# Questions to a nanobody: what does this helical target accept?

The target is the integrase SAM-like N-terminal domain-containing protein from unclassified Deltaproteobacteria: MSLANRMQQHWNEVKIFMKKEWPRFSGTTLQSINGNFDRFLFYLKDNYNNFPLEEAIARQKIQNFLNKLENLPE

The starting nanobody, numbered sequentially from its first residue: EVQLVESGGGLVQPGGSLRLSCAASGGTSSSNVMGWFRQAPGKEREFVAAIDIRSGRTAYADSVKGRFTISADNSKNTAYLQMNSLKPEDTAVYYCAKLYPFFNYDWGQGTLVTVSS

Modelled complex:
């Protein structure tokens, strides 16, 4: 199952995680993301500097978080 | 067009150290971010570390934090990965990359690191 699909499936938990990890995301931004990974990347680029670096970090953090939720740590 | 040339791979015993280098040449400087990825046999290529050579900001995969250090020499367009306390699970082909938005990366040819007793 793709990272994008896994994120959508667990959006309620990921939303809370994103709020902690990327504090510049407002509640309105999180609602607009609505579990969509491409929208997440769009807002990440808009709200954070060094997007290629932040994008790589973000993918890793989301993957690690989802692996923990699915009870399989990396 | 950008060319990335990795060097420094080899065979090392567990607990040992290696230093990888990646020299970038050609092309335009449209990205300030260089990174290292690795691919073990039968596995997906995975993120190891990256550095923004302008700001000095770095990032590491959890599996290598505290053991690996990425650095750069902006005057030479070169990134370095110092790998300490190597483990057999670090065995992989290590790829240098120049990172552009939305996972649009330029890749080097790879350098093999083998950690085995």
């Amino acid at each position: 199952m793709s990272l994008a699909n896994r994120m959508q499936q667990h959006w309620n938990e990921v939303k809370i995680f994103m709020k902690k990890e990327w504090p510049r995301f407002s509640g309105t931004t999180l609602q607009s993301i609505n579990g969509n990974f491409d929208r997440f990347l769009f807002y990440l680029k808009d709200n954070y500097n060094n997007f290629p670096l932040e994008e790589a970090i973000a993918r890793q953090k989301i993957q690690n978080f989802l692996n923990k939720l699915e009870n399989l740590p990396e | 067009e950008v060319q990335l040339v990795e060097s420094g791979g080899g065979l090392v015993q567990p607990g040992g150290s290696l230093r990888l280098s990646c020299a970038a040449s050609g092309g335009t400087s449209s990205s300030n971010v260089m990174g290292w990825f690795r691919q073990a046999p039968g596995k997906e290529r995975e993120f190891v570390a990256a550095i923004d050579i302008r700001s000095g900001r770095t990032a590491y995969a959890d599996s290598v934090k505290g053991r690996f250090t990425i650095s750069a020499d902006n005057s030479k367009n070169t990134a370095y990965l110092q790998m300490n306390s190597l483990k057999p699970e670090d065995t992989a082909v290590y790829y240098c990359a120049k990172l552009y938005p939305f996972f649009n990366y330029d890749w080097g040819q790879g350098t093999l690191v083998t950690v085995s007793s």

Every structure and every outcome below is computed by a structure prediction model; none is measured.

## R54S

Problem: Arg54 sits in the binder's CDR2, where it makes no lasting contact with the target. Can you tell me, is the R54S mutant predicted to be better, worse, or the same as the baseline, here the starting design, for binding the target?

Solution: About the same, by prediction, so the baseline stays. Ser54 makes no lasting contact either. A long charged side chain gives way to a small polar one, and the interface probably has little stake in the exchange.

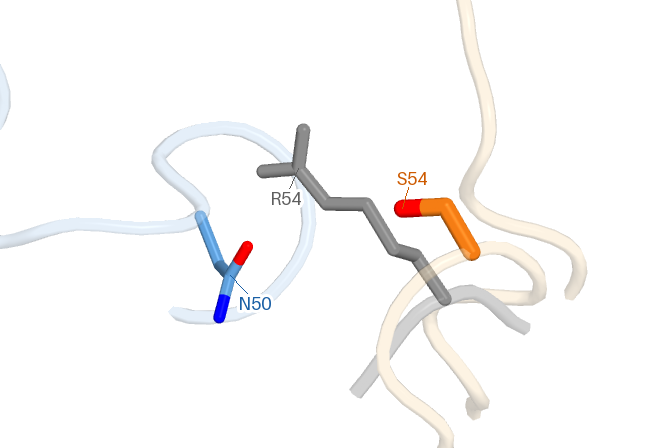
Close-up of R54S, with the old side chain in gray, the new one in orange and the target's Asn50 in blue. Throughout, dashed lines are the polar contacts of just the one model drawn; a bond that most other predictions lack is treated as absent in the text.

## A50D

Problem: Ala50, also in CDR2, just grazes the target's Leu53. What is the likely effect of A50D on the baseline?

Solution: Likely a loss in predicted binding, so the baseline is unchanged. The model does not settle on a placement for this mutant, so no new contacts can be read. An acid facing a greasy leucine is a plausible reason, since the charge would gain nothing there.

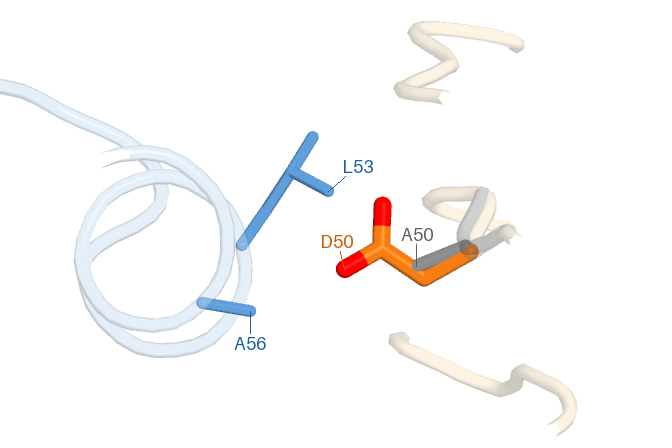
Close-up of A50D, laid onto the earlier design's pose, with the target's Leu53 and Ala56.

## S31T + A59Y

Problem: Two substitutions arrive together. Ser31 in CDR1 has no lasting target contact, while Ala59 in CDR2 packs against the target's Ile57. Predict the outcome of S31T + A59Y on complex formation with the target.

Solution: Complex formation is predicted to be strongly favoured, far beyond the baseline, and this mutant becomes the new baseline. Thr31 now lightly touches Pro52 of the target, and Tyr59 covers both Ile57 and Gln60. The larger aromatic side chain probably offers more contact surface, but the pair was tested together, so the credit cannot yet be divided.

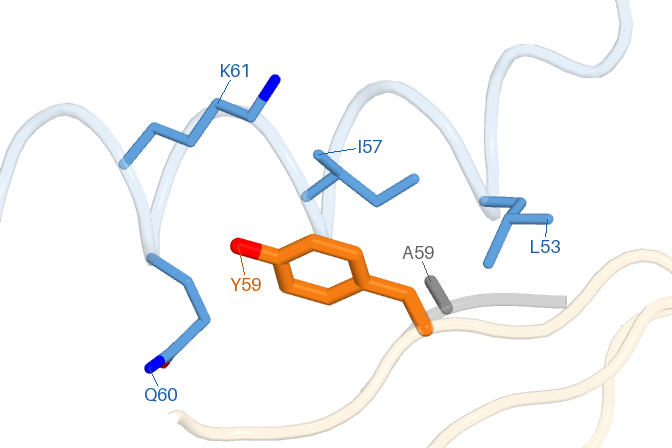
Close-up of A59Y, with the target's Leu53, Ile57, Gln60 and Lys61.

## Y59I

Problem: The binder's Tyr59 now rests on the target's Ile57 and Gln60. Is complex formation with the target predicted to be favoured or disfavoured when Y59I trades that ring for a branched aliphatic chain?

Solution: Strongly disfavoured, by prediction; the baseline keeps Tyr59. Ile59 packs on Leu53 and Ile57 but loses Gln60. Nearby, the binder's Phe47 gains contact with Ala56 and Ile57, which does not rescue the mutant. Greasiness alone seems not to be enough here; the tyrosine's size and ring probably matter.

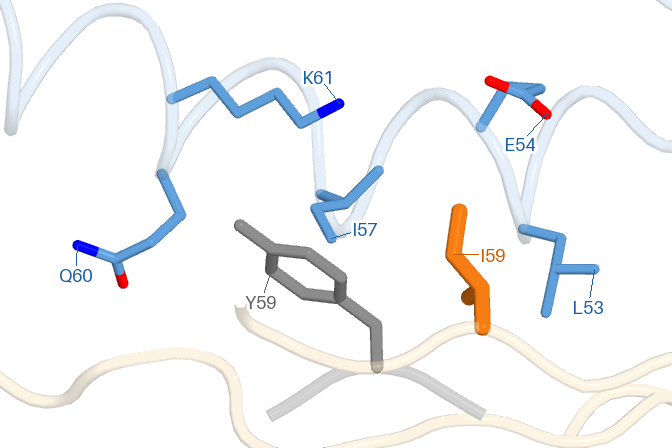
Close-up of Y59I, with the target's Leu53, Glu54, Ile57, Gln60 and Lys61.

## R57S + N104S

Problem: Arg57 in CDR2 packs on the target's Leu53 and forms a salt bridge with its Glu54. Asn104 in CDR3 has no lasting target contact. If you have time, could you check whether R57S + N104S is predicted to give the target a stronger partner than the baseline?

Solution: No, a much weaker one, by prediction, and the baseline stands. Neither new serine has a reliable placement. Serine carries no charge to answer Glu54, so the lost salt bridge is a likely contributor, though this pair alone cannot say how much Asn104 matters.

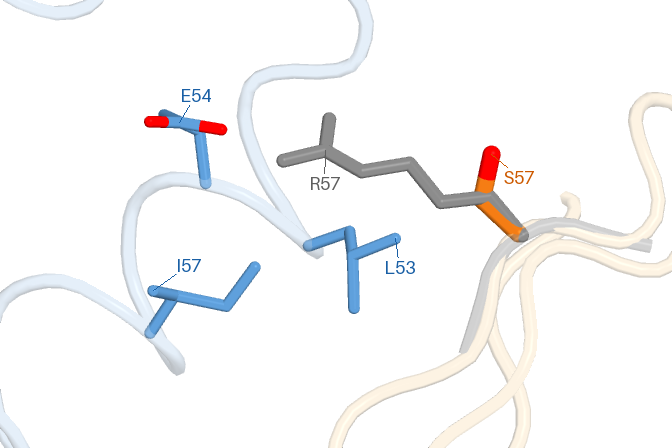
Close-up of R57S, laid onto the earlier design's pose, with the target's Leu53, Glu54 and Ile57.

## Y105F

Problem: Tyr105, late in CDR3, only brushes the target's Ala56. The substitution removes a single hydroxyl group. When you have a moment, I would like to know how the Y105F mutant compares with the baseline in its predicted affinity for the target.

Solution: It falls far short of the baseline, by prediction, and is not carried forward. Phe105 has no dependable placement. The old contact is too slight to explain so large a loss; the hydroxyl evidently matters to the prediction, but the contacts do not show how.

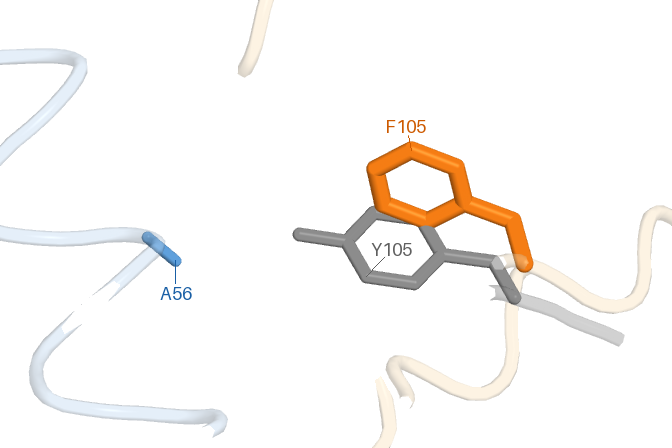
Close-up of Y105F, with the target's Ala56.

## R57N

Problem: Return to Arg57 alone, with its packing on the target's Leu53 and its salt bridge to Glu54. Is the R57N mutant predicted to be better, worse, or the same as the baseline for binding the target?

Solution: Far worse, by prediction, so Arg57 stays in the baseline. Asn57 is not confidently placed. Asparagine is polar but neutral, and shorter than arginine, so it probably cannot replace the charge pairing. This also shows that losing Arg57 is damaging without any change at Asn104.

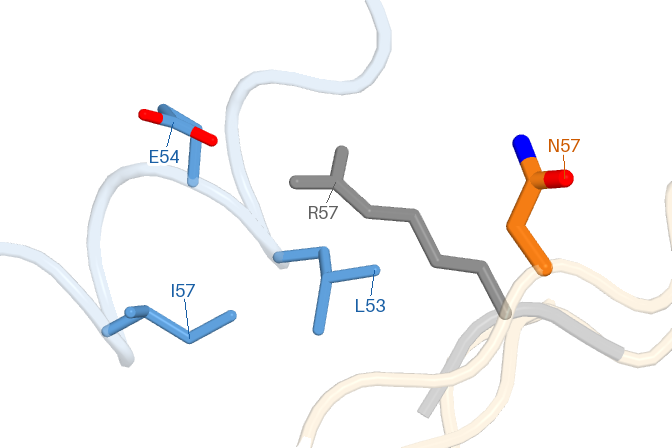
Close-up of R57N, with the target's Leu53, Glu54 and Ile57.

## Y59A + P101G

Problem: The binder's Tyr59 packs on the target's Ile57 and Gln60; Pro101 in CDR3 packs on Phe51 and Pro52. What is the likely effect of shrinking both, with Y59A + P101G?

Solution: Likely a large loss in predicted binding, and the baseline remains. Ala59 keeps only Ile57, while Gly101 has just faint contact with Phe51, Pro52 and Glu55. Phe47 of the binder picks up Ala56. Lost side-chain surface is the probable cause, but the two substitutions cannot be separated here.

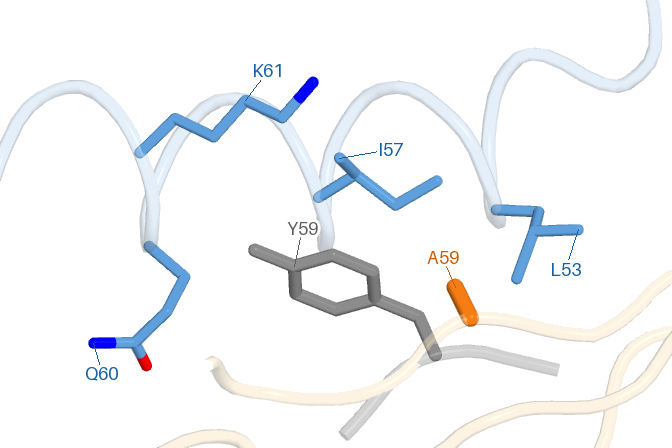
Close-up of Y59A, with the target's Leu53, Ile57, Gln60 and Lys61.

## A50V

Problem: Back to Ala50, which lightly touches the target's Leu53. This time the replacement is greasy and a little larger. Predict the outcome of A50V on complex formation with the target.

Solution: Complex formation is predicted to be favoured, and the A50V mutant becomes the new baseline. Val50 packs properly on Leu53, while the binder's Asp52 loses its packing on Asn50 of the target. The added nonpolar surface probably suits the leucine, just where an acid did not.

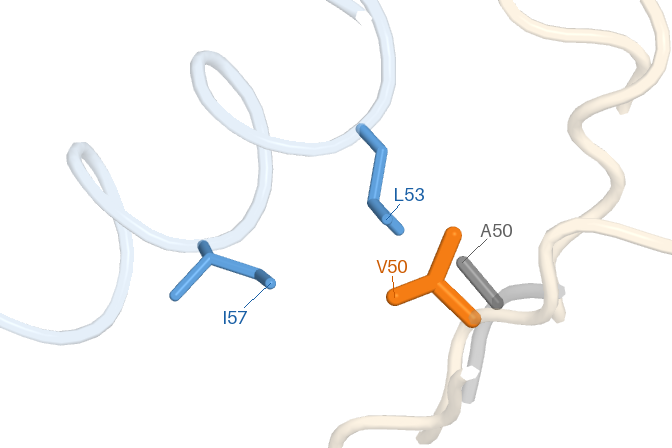
Close-up of A50V, with the target's Leu53 and Ile57.

## Y59A

Problem: In the new baseline, the binder's Tyr59 packs on the target's Ile57, Gln60 and Lys61. Is complex formation predicted to be favoured or disfavoured by Y59A alone?

Solution: Strongly disfavoured, by prediction; the baseline holds. Ala59 retains only Ile57. Cutting away the large side chain probably costs too much surface. Because Thr31 is still present, this also suggests that Tyr59 is vital to the earlier paired gain.

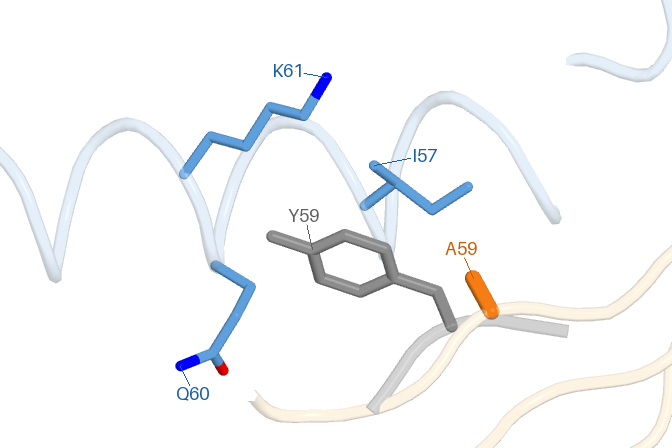
Close-up of Y59A, with the target's Ile57, Gln60 and Lys61.

## L99D

Problem: Leu99, at the start of CDR3, lightly touches Pro52 and Ala56 of the target. Could you check whether L99D is predicted to give the target a stronger partner than the baseline?

Solution: No, a far weaker one, by prediction, so Leu99 stays. The model finds no trustworthy placement for Asp99. A charge put in place of a greasy side chain beside nonpolar residues is a likely handicap.

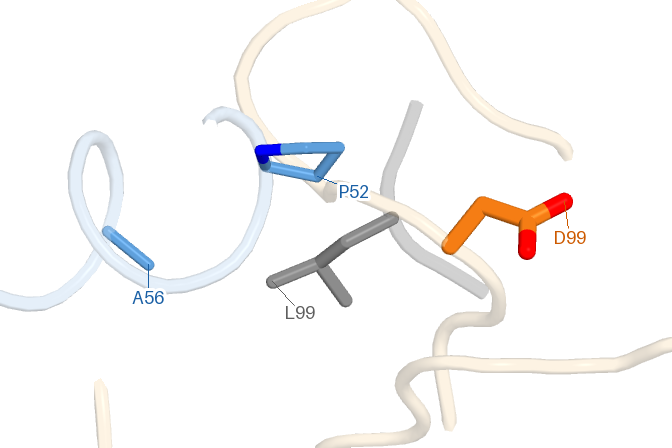
Close-up of L99D, laid onto the earlier design's pose, with the target's Pro52 and Ala56.

## F102H + F103K

Problem: Two CDR3 phenylalanines change together. Phe102 packs on the target's Leu41, Lys45 and Phe51; Phe103 packs on Phe37, Leu41, Glu55 and Arg59. The backbone of each also hydrogen-bonds to Glu55. How does the F102H + F103K mutant compare with the baseline in predicted affinity for the target?

Solution: It falls short of the baseline, by prediction, and is set aside. Both backbone hydrogen bonds survive, but His102 packs only on Phe51, and Lys103 lies against Arg59, a like charge. Lost greasy contact and that repulsion are both plausible causes, and the pair does not separate them.

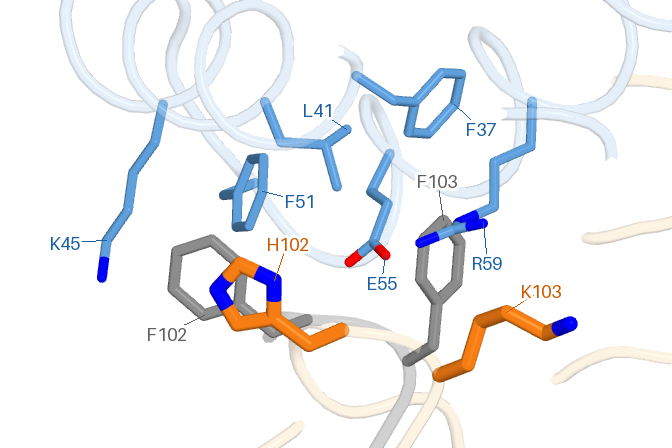
Close-up of F102H + F103K, with the target's Phe37, Leu41, Lys45, Phe51, Glu55 and Arg59.

## Y100S

Problem: Tyr100 in CDR3 makes only slight contact with the target's Pro52 and Glu55. Is the Y100S mutant predicted to be better, worse, or the same as the baseline?

Solution: Far worse, by prediction, and the baseline is kept. Yet Ser100 shows the same slight contacts with Pro52 and Glu55. The contacts do not explain the loss; the missing aromatic ring may be part of it.

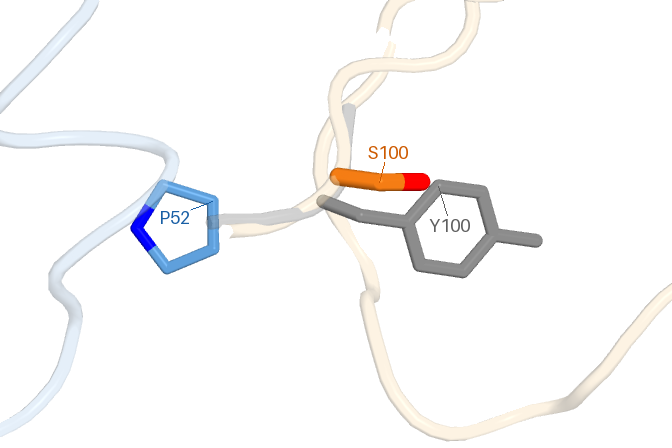
Close-up of Y100S, with the target's Pro52.

## L99W

Problem: The binder's Leu99 lightly touches the target's Pro52 and Ala56. An acid failed here in the model, so what is the likely effect of a large aromatic, L99W?

Solution: Likely a large loss in predicted binding; the baseline still has Leu99. Trp99 packs more firmly on Ala56 but no longer touches Pro52. Tryptophan is much bulkier than leucine, so it may simply fit poorly, though the contacts do not prove it.

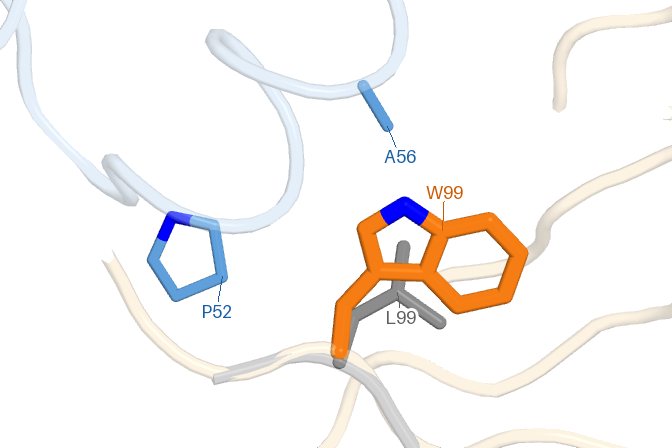
Close-up of L99W, with the target's Pro52 and Ala56.

## F102R

Problem: Now Phe102 changes alone, giving up a ring that packs on the target's Leu41, Lys45 and Phe51. Its backbone hydrogen-bonds to Glu55. Predict the outcome of F102R on complex formation with the target.

Solution: Complex formation is predicted to be disfavoured, so the baseline is unchanged. Arg102 keeps the backbone hydrogen bond but loses the packing, and its charge sits near that of Lys45. Repulsion between like charges, added to the lost aromatic surface, is a likely reason.

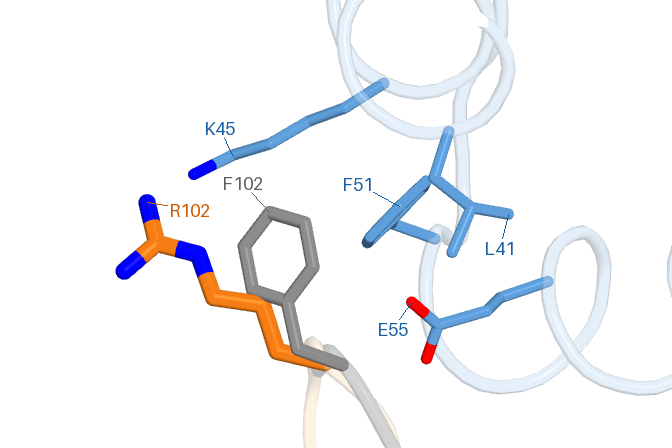
Close-up of F102R, with the target's Leu41, Lys45, Phe51 and Glu55.

## Y100M

Problem: The binder's Tyr100 brushes Pro52 and Glu55 of the target. Methionine is greasy and fairly long, but has no ring. Is complex formation predicted to be favoured or disfavoured by Y100M?

Solution: Strongly disfavoured, by prediction, and Tyr100 remains in the baseline. Met100 makes the same light contacts, so once more they do not account for the result. Serine and methionine both lack tyrosine's aromatic ring and hydroxyl, and either feature could be what is missed.

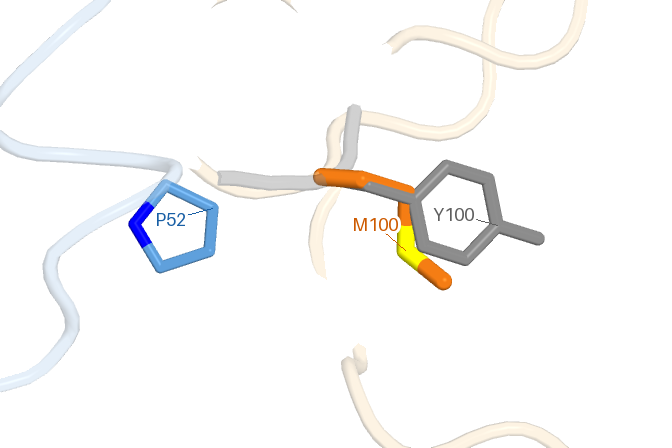
Close-up of Y100M, with the target's Pro52.

## F102W

Problem: Phe102 packs on the target's Leu41, Lys45 and Phe51, with its backbone hydrogen-bonded to Glu55. Could you check whether a larger aromatic, F102W, is predicted to give the target a stronger partner than the baseline?

Solution: Yes, a stronger partner, by prediction, and the F102W mutant becomes the new baseline. Trp102 keeps every one of those contacts and adds Phe42. The wider aromatic surface probably suits this largely greasy patch.

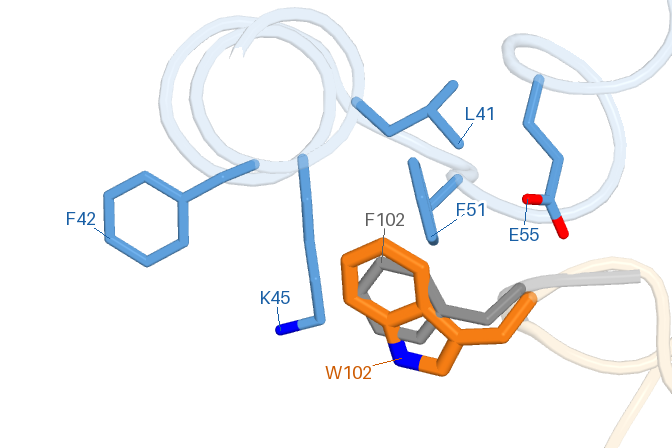
Close-up of F102W, with the target's Leu41, Phe42, Lys45, Phe51 and Glu55.

## P101F + F103W

Problem: Trp102's two neighbours change together. Pro101 packs on the target's Phe51 and Pro52; Phe103 packs on Leu41, Glu55 and Arg59, and its backbone hydrogen-bonds to Glu55. How does the P101F + F103W mutant compare with the baseline in predicted affinity for the target?

Solution: It falls far short of the baseline, by prediction, and is not adopted. Phe101 loses Pro52, and Trp103 loses Leu41 while keeping its backbone hydrogen bond. Extra bulk at these neighbouring positions may fit badly, but the blame cannot be assigned to either one.

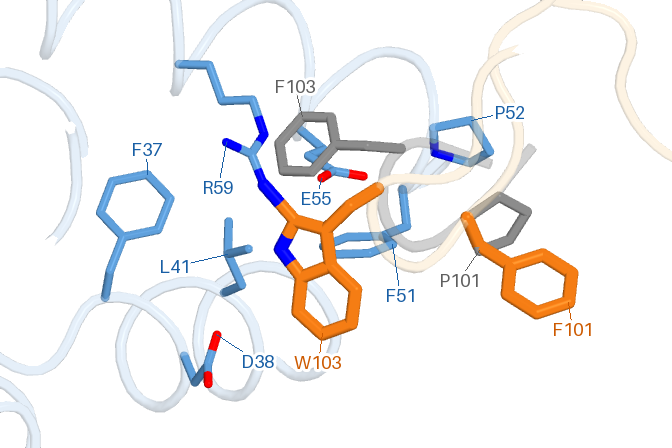
Close-up of P101F + F103W, with the target's Phe37, Asp38, Leu41, Phe51, Pro52, Glu55 and Arg59.

## The design that stands

The overall best is the F102W mutant, which carries S31T, A50V, A59Y and F102W relative to the start. It is predicted to be a far better binder than the starting design: EVQLVESGGGLVQPGGSLRLSCAASGGTSSTNVMGWFRQAPGKEREFVAVIDIRSGRTYYADSVKGRFTISADNSKNTAYLQMNSLKPEDTAVYYCAKLYPWFNYDWGQGTLVTVSS

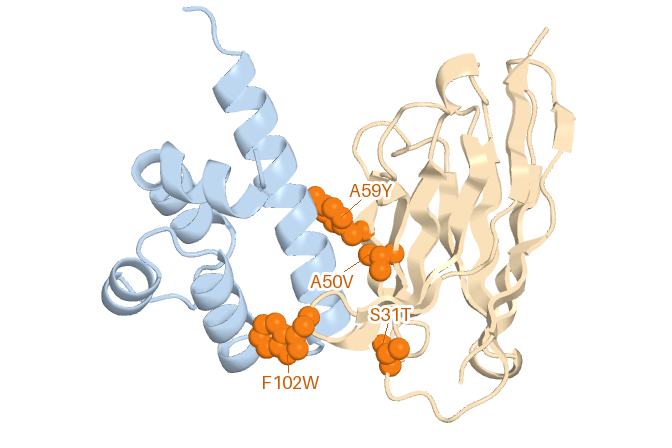
The whole final complex, with the target in pale blue, the binder in pale orange, and the side chains that differ from the start as orange spheres.

## What this target wants from a binder

The predictions favor a broad, mostly greasy surface with one well-placed positive charge. At binder position 102, they favor a large aromatic: tryptophan over phenylalanine, spread across the target's Leu41, Phe42, Lys45 and Phe51. Arginine is disfavoured there, close to Lys45. At position 59, tyrosine reaches Ile57, Gln60 and Lys61, and neither isoleucine nor alanine replaces it.

Position 57 calls for arginine, which pairs with the target's Glu54 and packs on Leu53; neutral asparagine fails in the model. Position 50 favors a modest greasy side chain, valine over alanine, against Leu53, and an acid should be avoided.

Some positions tolerate less than their light contacts suggest. Leucine at 99 is preferred to both aspartate and tryptophan, and tyrosine at 100 to serine and methionine. At 105, tyrosine is preferred even to phenylalanine. Keep these residues, while remembering that the contacts do not fully explain why.

Pro101 and Phe103 are best kept too, with more doubt, since each changed only alongside another residue. The share of Thr31 in the paired gain is likewise unknown. Position 54 appears free to vary, at least between arginine and serine.